# A nanobody against a COQ9 domain protein

A glycine sits in a helix at the middle of this binding site, leaving a gap where other residues would present a side chain. The target is a COQ9 C-terminal domain-containing protein from Serendipita, possibly just one domain of it, and the binder is a 112-residue nanobody. Every structure and binding outcome here is a computer prediction, not a measurement.

Target sequence: MALRSLILKNAVGLVPALGFTRLAITEAAANVTTHEKLPERSLEVLFGKGDELRKTLIRAWLDEGRIAMGSTPTTVRDALHKRLDWNSPVLEKLPEAYALLATPTGPVPSINLKAVVEHPARVAHSACRLAQTDQSGVAWYTERAALATIYATAELHQLTSPQTAARFLDGLLELKAGASNAMAESSLFAGYIGRSWLGIARSQGLLP

Starting nanobody: EVQLVESGGGLVQAGGSLRLSCVASGIPFEDYTIAWYRQPPGNERDWVATILTKKSFYADSVKGRFTVSRDNAKNTLYLQMNSLEPEDTATYYCWDHYHRIWGQGTLVTVSS

Structure prediction before any mutation:
Amino acid sequence: MALRSLILKNAVGLVPALGFTRLAITEAAANVTTHEKLPERSLEVLFGKGDELRKTLIRAWLDEGRIAMGSTPTTVRDALHKRLDWNSPVLEKLPEAYALLATPTGPVPSINLKAVVEHPARVAHSACRLAQTDQSGVAWYTERAALATIYATAELHQLTSPQTAARFLDGLLELKAGASNAMAESSLFAGYIGRSWLGIARSQGLLP
Amino acid sequence: EVQLVESGGGLVQAGGSLRLSCVASGIPFEDYTIAWYRQPPGNERDWVATILTKKSFYADSVKGRFTVSRDNAKNTLYLQMNSLEPEDTATYYCWDHYHRIWGQGTLVTVSS
């Protein structure tokens, strides 16, 4: 566990240089093990076979981005901006990464919806925790669904228009604050986000 | 308690050189990925270079002009910047990926 975790932390740091690749993991492993090469089977045990190794690194990147939002109380706005800014060094690499995460886990061509919705949901939850929001019941769920949708939409915008992404995020947050119907259309927005990521997966040749 | 402090920034003419330092306190950093980033005025923070124990990686925009090095006895990371151009003007930050710590940054201004 400690070795795997340390290699992954180092590999995430290499993503700006090497991308979400097997090479990022092998270079990180060499650095951690004082340049002794790990056998291929050891890499497979630690990180998975084939595409699963790359998915493991992508998941580690996403996790580190949430942790990089901080542990000190802050506003939802500032927490979401920190998470969005995390992507800046690797923006060109993210569409393929998200497409790979969304690939089907079996032989039937279907999108991995858990992978698509899990990331923004965890970002929204972390933002709420950092802001120490006092919510219960339905409001707890609707707040997180709304923020997950806002973040996912802002992140999608960031992939095509990074210079305006921060303003776009602020605009969505202002819209949420002004809406009298705070009941999120989260299922509709989740469907829109899922279809957008499906489009990315198809453009990368991962789905028919 | 882990803290990174950058220094060595300043005003320099195009074509000139500067050497930035990043001093870490609290924990030795020799076994971890440490990096330099820069944030040009009004722009997003960009990756510049990363140093491992025996290898270094550079952004294409600085390859051949910038060199990273470390002195583990002093817990110091260096960025040697040669052949500076006006587009290198930015606040330069040291980043410790393991502890998730940014330094406060040091401003480099390259005049034409």
């Amino acid at each position: 566990m400690a070795l795997r975790s340390l290699i992954l932390k180092n590999a995430v740091g290499l993503v700006p240089a090497l991308g979400f690749t097997r090479l990022a993991i092998t270079e990180a492993a060499a650095n951690v093990t004082t340049h002794e090469k790990l056998p291929e089977r050891s890499l497979e045990v630690l990180f998975g076979k084939g595409d699963e190794l790359r998915k493991t690194l992508i998941r580690a990147w996403l996790d580190e981005g949430r942790i990089a939002m901080g542990s000190t109380p802050t506003t939802v706005r500032d927490a979401l901006h920190k998470r969005l800014d995390w992507n800046s060094p690797v923006l060109e690499k993210l569409p393929e990464a998200y497409a790979l995460l969304a690939t089907p886990t079996g032989p039937v061509p279907s999108i991995n919806l858990k992978a698509v919705v899990e990331h923004p949901a965890r970002v929204a939850h972390s933002a709420c925790r950092l802001a120490q929001t006092d919510q219960s019941g339905v409001a707890w769920y609707t707040e997180r669904a709304a923020l997950a949708t806002i973040y996912a939409t802002a992140e999608l915008h960031q992939l095509t228009s990074p210079q305006t992404a921060a303003r776009f995020l602020d605009g969505l947050l202002e819209l949420k604050a002004g809406a009298s119907n705070a009941m999120a259309e989260s299922s509709l927005f989740a469907g829109y986000i899922g279809r957008s990521w499906l489009g990315i997966a198809r453009s990368q040749g991962l789905l028919p | 308690e882990v803290q990174l402090v950058e220094s060595g920034g300043g005003l320099v003419q195009a074509g000139g050189s500067l050497r930035l330092s990043c001093v870490a306190s609290g924990i030795p950093f020799e076994d971890y990925t440490i990096a330099w980033y820069r944030q040009p005025p009004g722009n997003e923070r960009d990756w510049v270079a990363t140093i491992l124990t025996k290898k270094s990686f550079y952004a294409d925009s600085v390859k051949g002009r910038f060199t990273v090095s470390r002195d583990n006895a002093k817990n110091t990371l260096y960025l040697q910047m040669n052949s500076l151009e006006p587009e290198d003007t930015a606040t330069y930050y040291c980043w410790d990926h393991y502890h998730r710590i940014w330094g406060q940054g040091t401003l480099v201004t390259v005049s034409s």

Residues are numbered sequentially along each chain, not by an antibody scheme. All substitutions are in the nanobody, and each mutant is built on and compared with the current lead, the best design so far.

## CDR3 near E64, and a neighboring loop

What does R100S, in CDR3, do to the interaction with the target?

Result: It is predicted to loosen the interaction. The binder's R100 forms a salt bridge with target E64 and rests against I67, though it also lies near the like charge of K9. The short serine reaches only target A68. In this setting, escaping the repulsion apparently does not repay the lost contacts. The starting design remains the current lead.

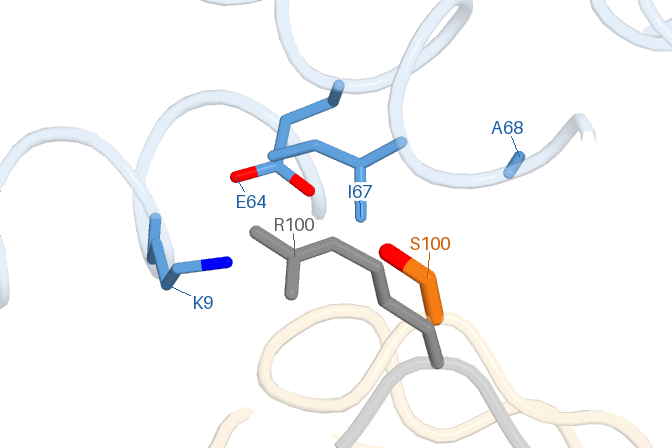
R100S with target K9, E64, I67 and A68; in the close-ups, old side chains are gray, new ones orange and target residues blue. Each close-up shows one of several predicted models, with close polar atoms joined by dashes; some don't hold up in repeat predictions, and the text doesn't count them.

Do L52I in CDR2 and R100D together make this a better binder?

Result: No, the prediction is a far worse one. Isoleucine keeps the leucine's contacts with target L14 and N31. Aspartate gives up the arginine's contacts and only grazes target A68. A negative charge near target E64 is a plausible liability, but isoleucine's different branching could also contribute. Neither substitution is kept.

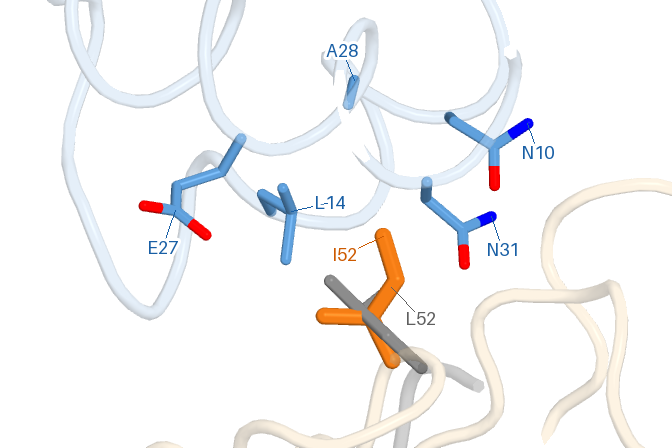
L52I with target N10, L14, E27, A28 and N31.

Does the nanobody bind better with H97N and R100H, both in CDR3?

Result: Yes, predicted binding is better. The binder's H97 lies against target V12, G13 and W86, whereas N97 hydrogen-bonds to the backbone of target K9. H100 replaces the salt bridge to target E64 with a hydrogen bond and fits against I67, A68 and W86. A mostly neutral ring may suit a spot with both charges nearby, although the two substitutions cannot be credited separately. This mutant becomes the current lead.

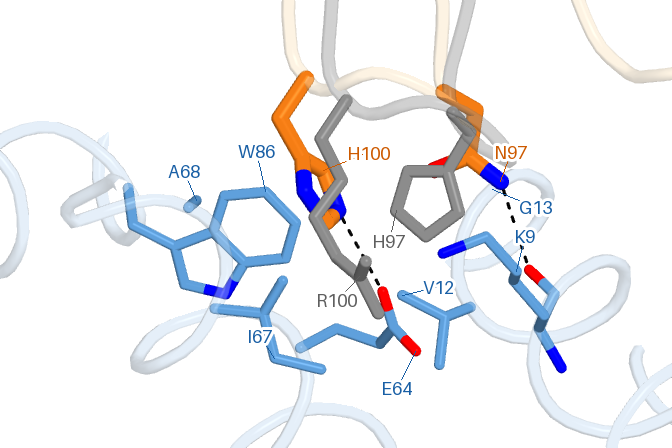
H97N and R100H with target K9, V12, G13, E64, I67, A68 and W86.

## CDR2 over L14, with changes in CDR3

What do L52S and F57L, both in CDR2, do to the interaction?

Result: They loosen it greatly in the model. Serine hydrogen-bonds to target N31 but leaves L14, and the binder's T53 loses its backbone hydrogen bond to N31. Leucine at 57 keeps target A17 and L18 but lacks the phenylalanine's reach to L14 and E27. Withdrawing both side chains from the hydrophobic L14 may be the cost, which small contact gains elsewhere do not offset. The current lead stands.

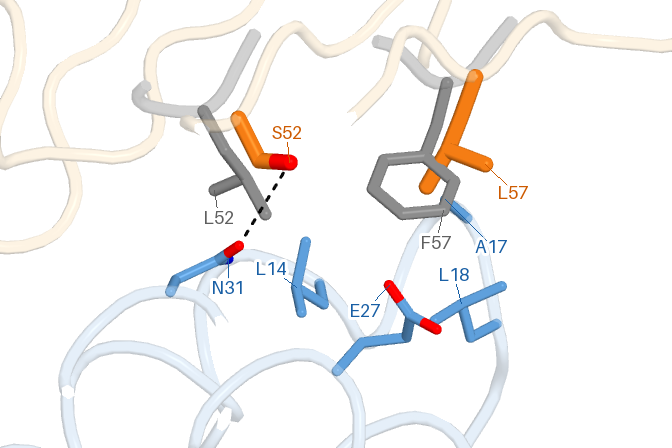
L52S and F57L with target L14, A17, L18, E27 and N31.

Does pairing F57L with Y98W in CDR3 make a better binder?

Result: No, it is predicted to be no different. The binder's L57 now touches only target L18, and L52 also slips off L14. At 98, tyrosine contacts target K9 and hydrogen-bonds to N10; tryptophan spreads over M1, L6 and K9 and hydrogen-bonds to K9 through its backbone. Gains and losses may cancel, so uncovering L14 does not by itself explain the previous drop. Neither substitution is carried forward.

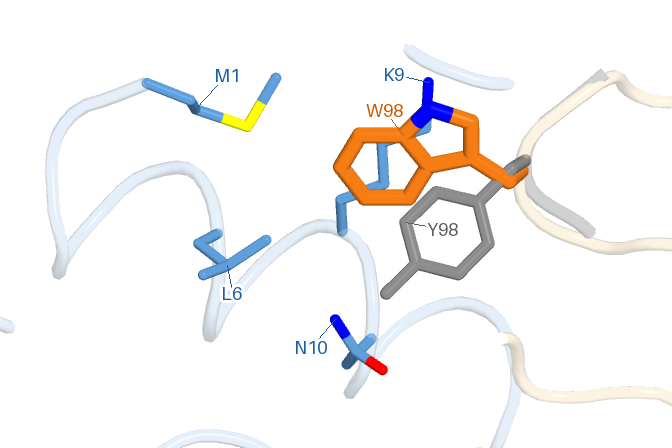
Y98W with target M1, L6, K9 and N10.

Does the nanobody bind better with L52P?

Result: No, far worse, according to the prediction. Proline touches target L14 and N31 just as leucine does, and the binder's T53 even adds contact with N31, so the contacts do not explain the loss. Proline restricts the backbone and lacks an amide hydrogen, which may strain CDR2. The current lead keeps L52.

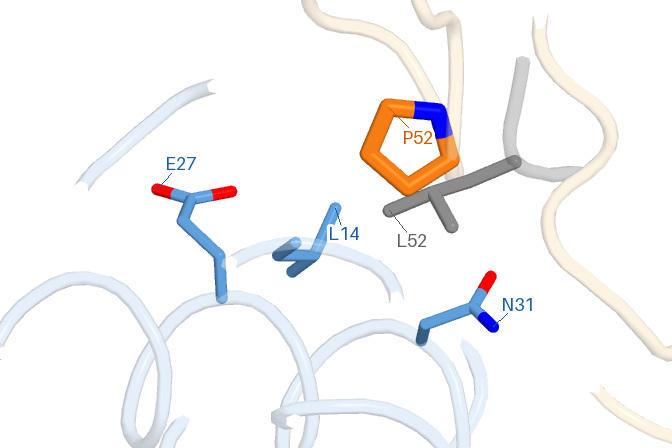
L52P with target L14, E27 and N31.

What do T50R and K55H, both in CDR2, do to the interaction?

Result: They are predicted to loosen it severely. In the current lead, T50 just brushes target G13 and L14, and K55 forms a salt bridge with target E27. The mutant has no reliable modelled placement, so its contacts are unknown. A long, charged arginine may fit poorly against that nonpolar surface, and histidine is a weak stand-in for lysine's charge. Both are dropped.

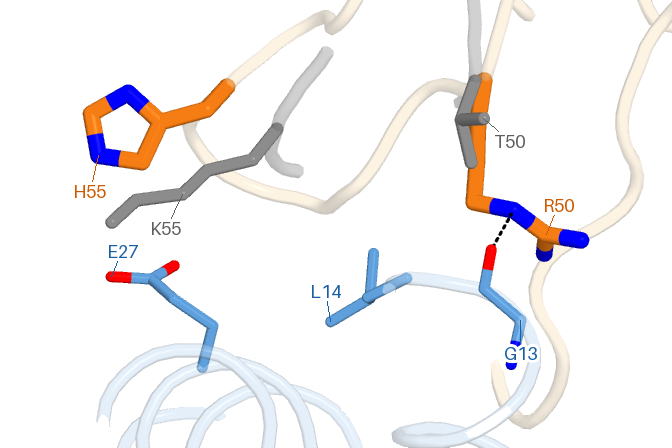
T50R and K55H with target G13, L14 and E27.

Do F57G and W95K, the latter in CDR3, make a better binder?

Result: No, the computed outcome is far worse. The binder's F57 covers target L14, A17, L18 and E27, and W95 rests on target W86. Again the mutant cannot be placed on the target with confidence. Trading these rings for a bare glycine and a charged lysine probably removes important hydrophobic packing, though the share of each is unknown. The current lead is unchanged.

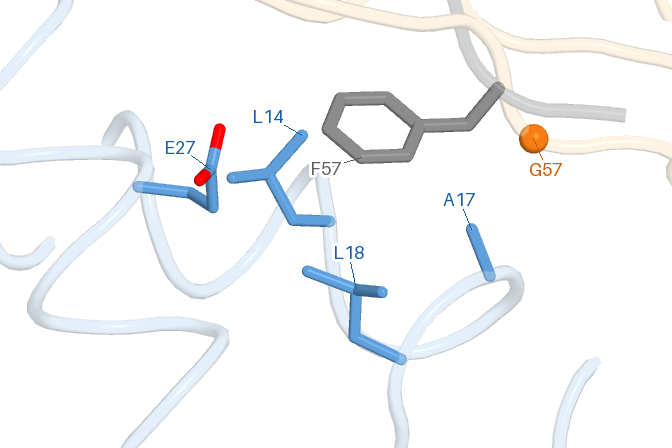
F57G with target L14, A17, L18 and E27.

## Around K9 and E27

Does the nanobody bind better with Y98M?

Result: Yes, the model favors it. Methionine gives up tyrosine's hydrogen bond to target N10, keeps the packing on K9 and hydrogen-bonds to K9 through its backbone. Its flexible, nonpolar side chain may settle well along the lysine's hydrocarbon stem. The mutant with W98 also has that backbone bond, so the bond is unlikely to be the whole story. Y98M joins the current lead.

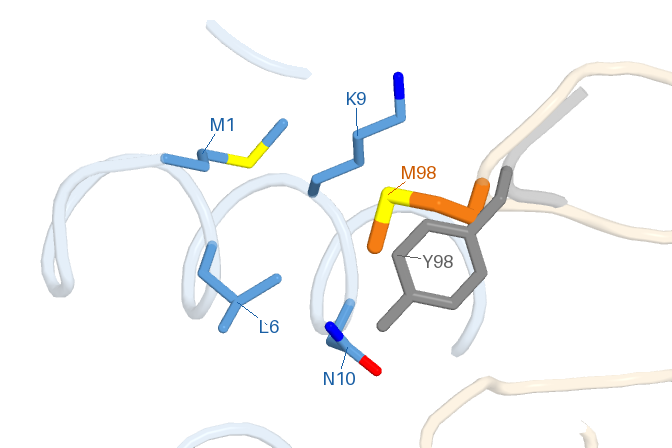
Y98M with target M1, L6, K9 and N10.

What do K55N and M98D do to the interaction?

Result: The prediction is a looser interaction. Asparagine reduces the salt bridge with target E27 to a hydrogen bond. Aspartate retains the backbone bond to target K9 but loses the packing, and forms no salt bridge despite its opposite charge. Either loss could account for the decline, and the current lead keeps K55 and M98.

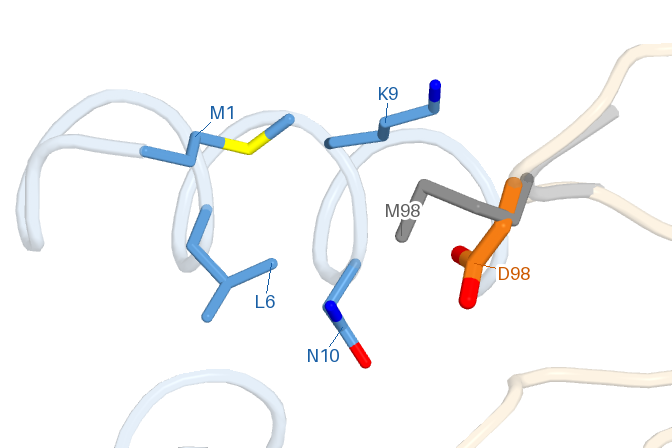
M98D with target M1, L6, K9 and N10.

Do D31K in CDR1 and F57Y make a better binder?

Result: No, the modelled binding is about the same. The binder's D31 has no consistent target contact, while K31 hydrogen-bonds through its backbone to target N31. Tyrosine preserves the ring's packing on target L14, A17 and L18 and adds a hydrogen bond to E27. Such bonds may gain little over those the same groups make with water. Neither substitution is kept.

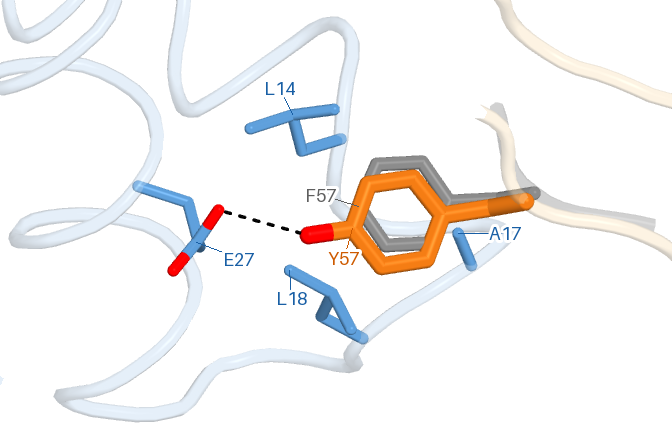
F57Y with target L14, A17, L18 and E27.

## The G13 helix and the edges of the site

Does the nanobody bind better with T33L in CDR1 and L52F?

Result: Yes, better binding is predicted. T33 hydrogen-bonds to target N10, whereas L33 lies across N10, G13 and L14. F52 keeps target L14 and N31 and extends to N10. Larger nonpolar side chains plausibly fill the space around the glycine, outweighing lost contacts such as the backbone bond from binder T53 to target N31. Both substitutions enter the current lead.

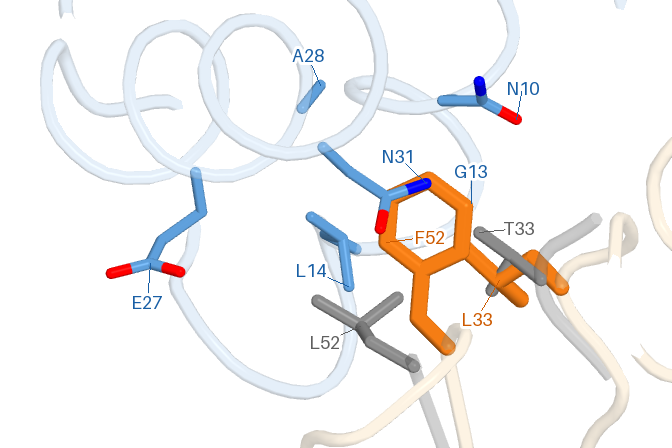
T33L and L52F with target N10, G13, L14, E27, A28 and N31.

What does T50L do to the interaction?

Result: Nothing notable; the interaction is predicted to hold. Threonine only skims target L14, and leucine makes fuller contact. With the binder's L33, F52 and F57 already on L14, there may be little left to bury. T50 stays.

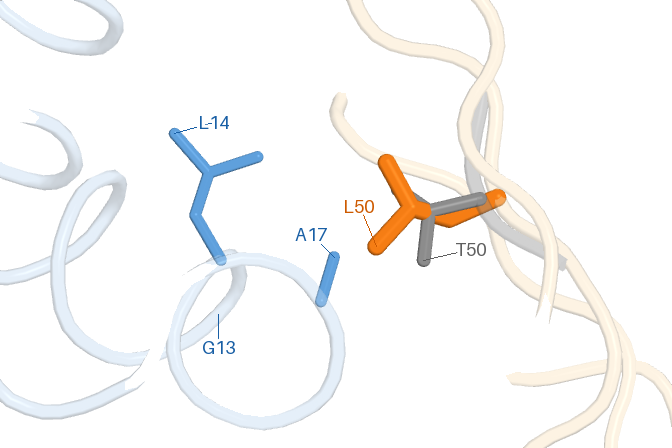
T50L with target G13, L14 and A17.

Does H100N make a better binder?

Result: No, the model finds it no different. Asparagine loses the histidine's hydrogen bond to target E64 and its packing on E64, I67 and W86, keeping only A68. Meanwhile the binder's W95 gains target G13, N97 adds a backbone bond to K9, and M98 reaches L6. CDR3 may be shifting to compensate, so contact with E64 appears dispensable in this design. H100 is retained.

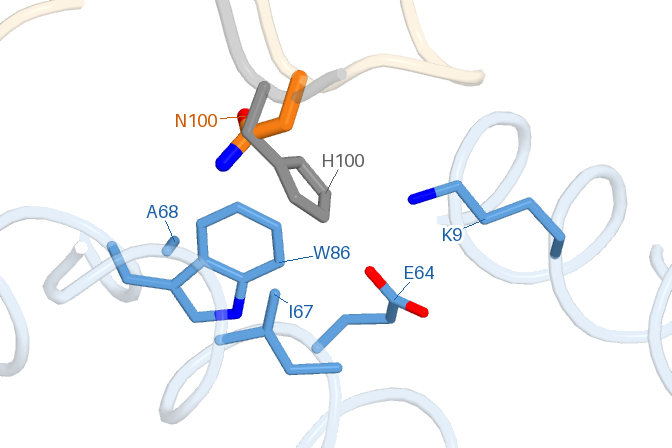
H100N with target K9, E64, I67, A68 and W86.

Does the nanobody bind better with F57Y alone?

Result: No, predicted binding is about the same. Both rings cover target L14, A17 and L18, and the tyrosine hydroxyl again hydrogen-bonds to E27. This suggests that the shared ring matters more than the added bond. F57 stays.

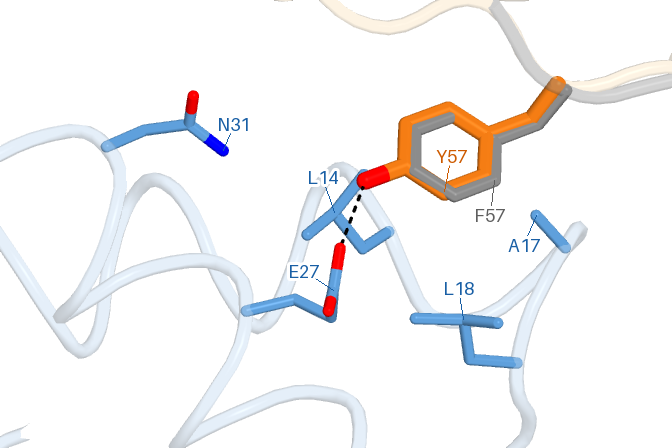
F57Y with target L14, A17, L18, E27 and N31.

What does F52T do to the interaction?

Result: The computed interaction changes little. Threonine leaves target N10 and L14 and touches only N31. However, the binder's T53 regains its backbone bond to N31, and K54 contacts target A30 and hydrogen-bonds to its backbone. Since the large ring is replaceable, L33 may be the main source of the earlier paired gain, though T33L is never tested alone. F52 remains.

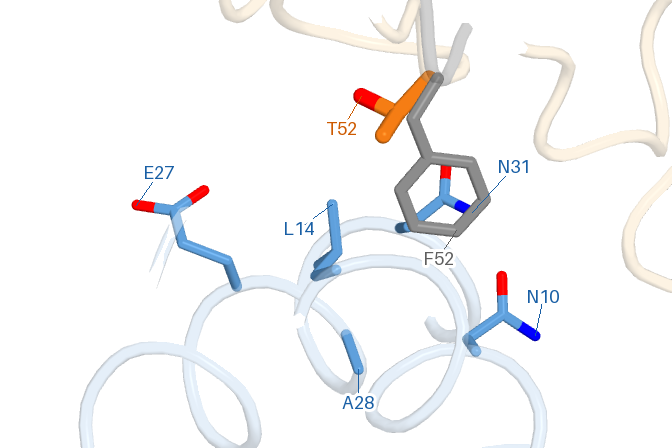
F52T with target N10, L14, E27, A28 and N31.

## What this target wants

The best design overall carries T33L, L52F, H97N, Y98M and R100H. It is predicted to bind far better than the starting nanobody, with a confidently modelled interface.

Final sequence: EVQLVESGGGLVQAGGSLRLSCVASGIPFEDYLIAWYRQPPGNERDWVATIFTKKSFYADSVKGRFTVSRDNAKNTLYLQMNSLEPEDTATYYCWDNMHHIWGQGTLVTVSS

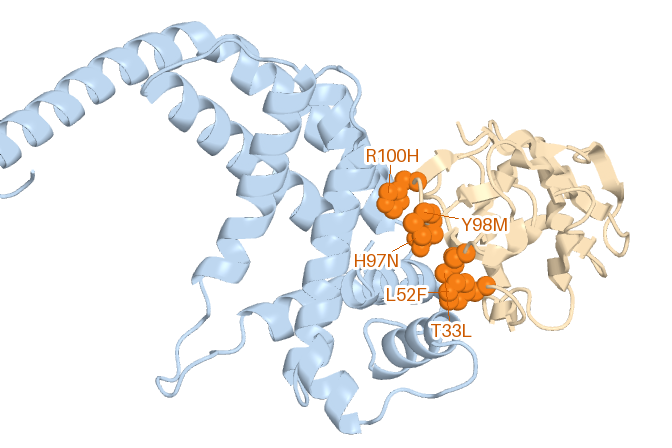
The final complex, with the target pale blue, the nanobody pale orange and side chains that differ from the start as orange spheres.

The predictions favor nonpolar cover over target G13, L14, A17 and L18, supplied by leucine at binder position 33 and phenylalanine or tyrosine at 57. Position 52 accepts phenylalanine or threonine once L33 is present, and position 50 accepts threonine or leucine.

Around target K9, they favor methionine at 98, alongside an asparagine at 97 that bonds to the target's backbone. Histidine or asparagine serves at 100. K55 is worth keeping opposite target E27, as is W95, although neither is tested alone. The unchanged framework also takes part, with binder W47 on target P16 and A17, Y37 on P89, and N43 and E44 hydrogen-bonding to Q163 and S88.

The predictions disfavor proline at 52 and, in the starting design, serine at 100. Paired substitutions also warn, less specifically, against arginine at 50, serine or isoleucine at 52, glycine at 57, lysine at 95 and aspartate at 98 or 100. An extra hydrogen bond or contact is not enough by itself to improve predicted binding.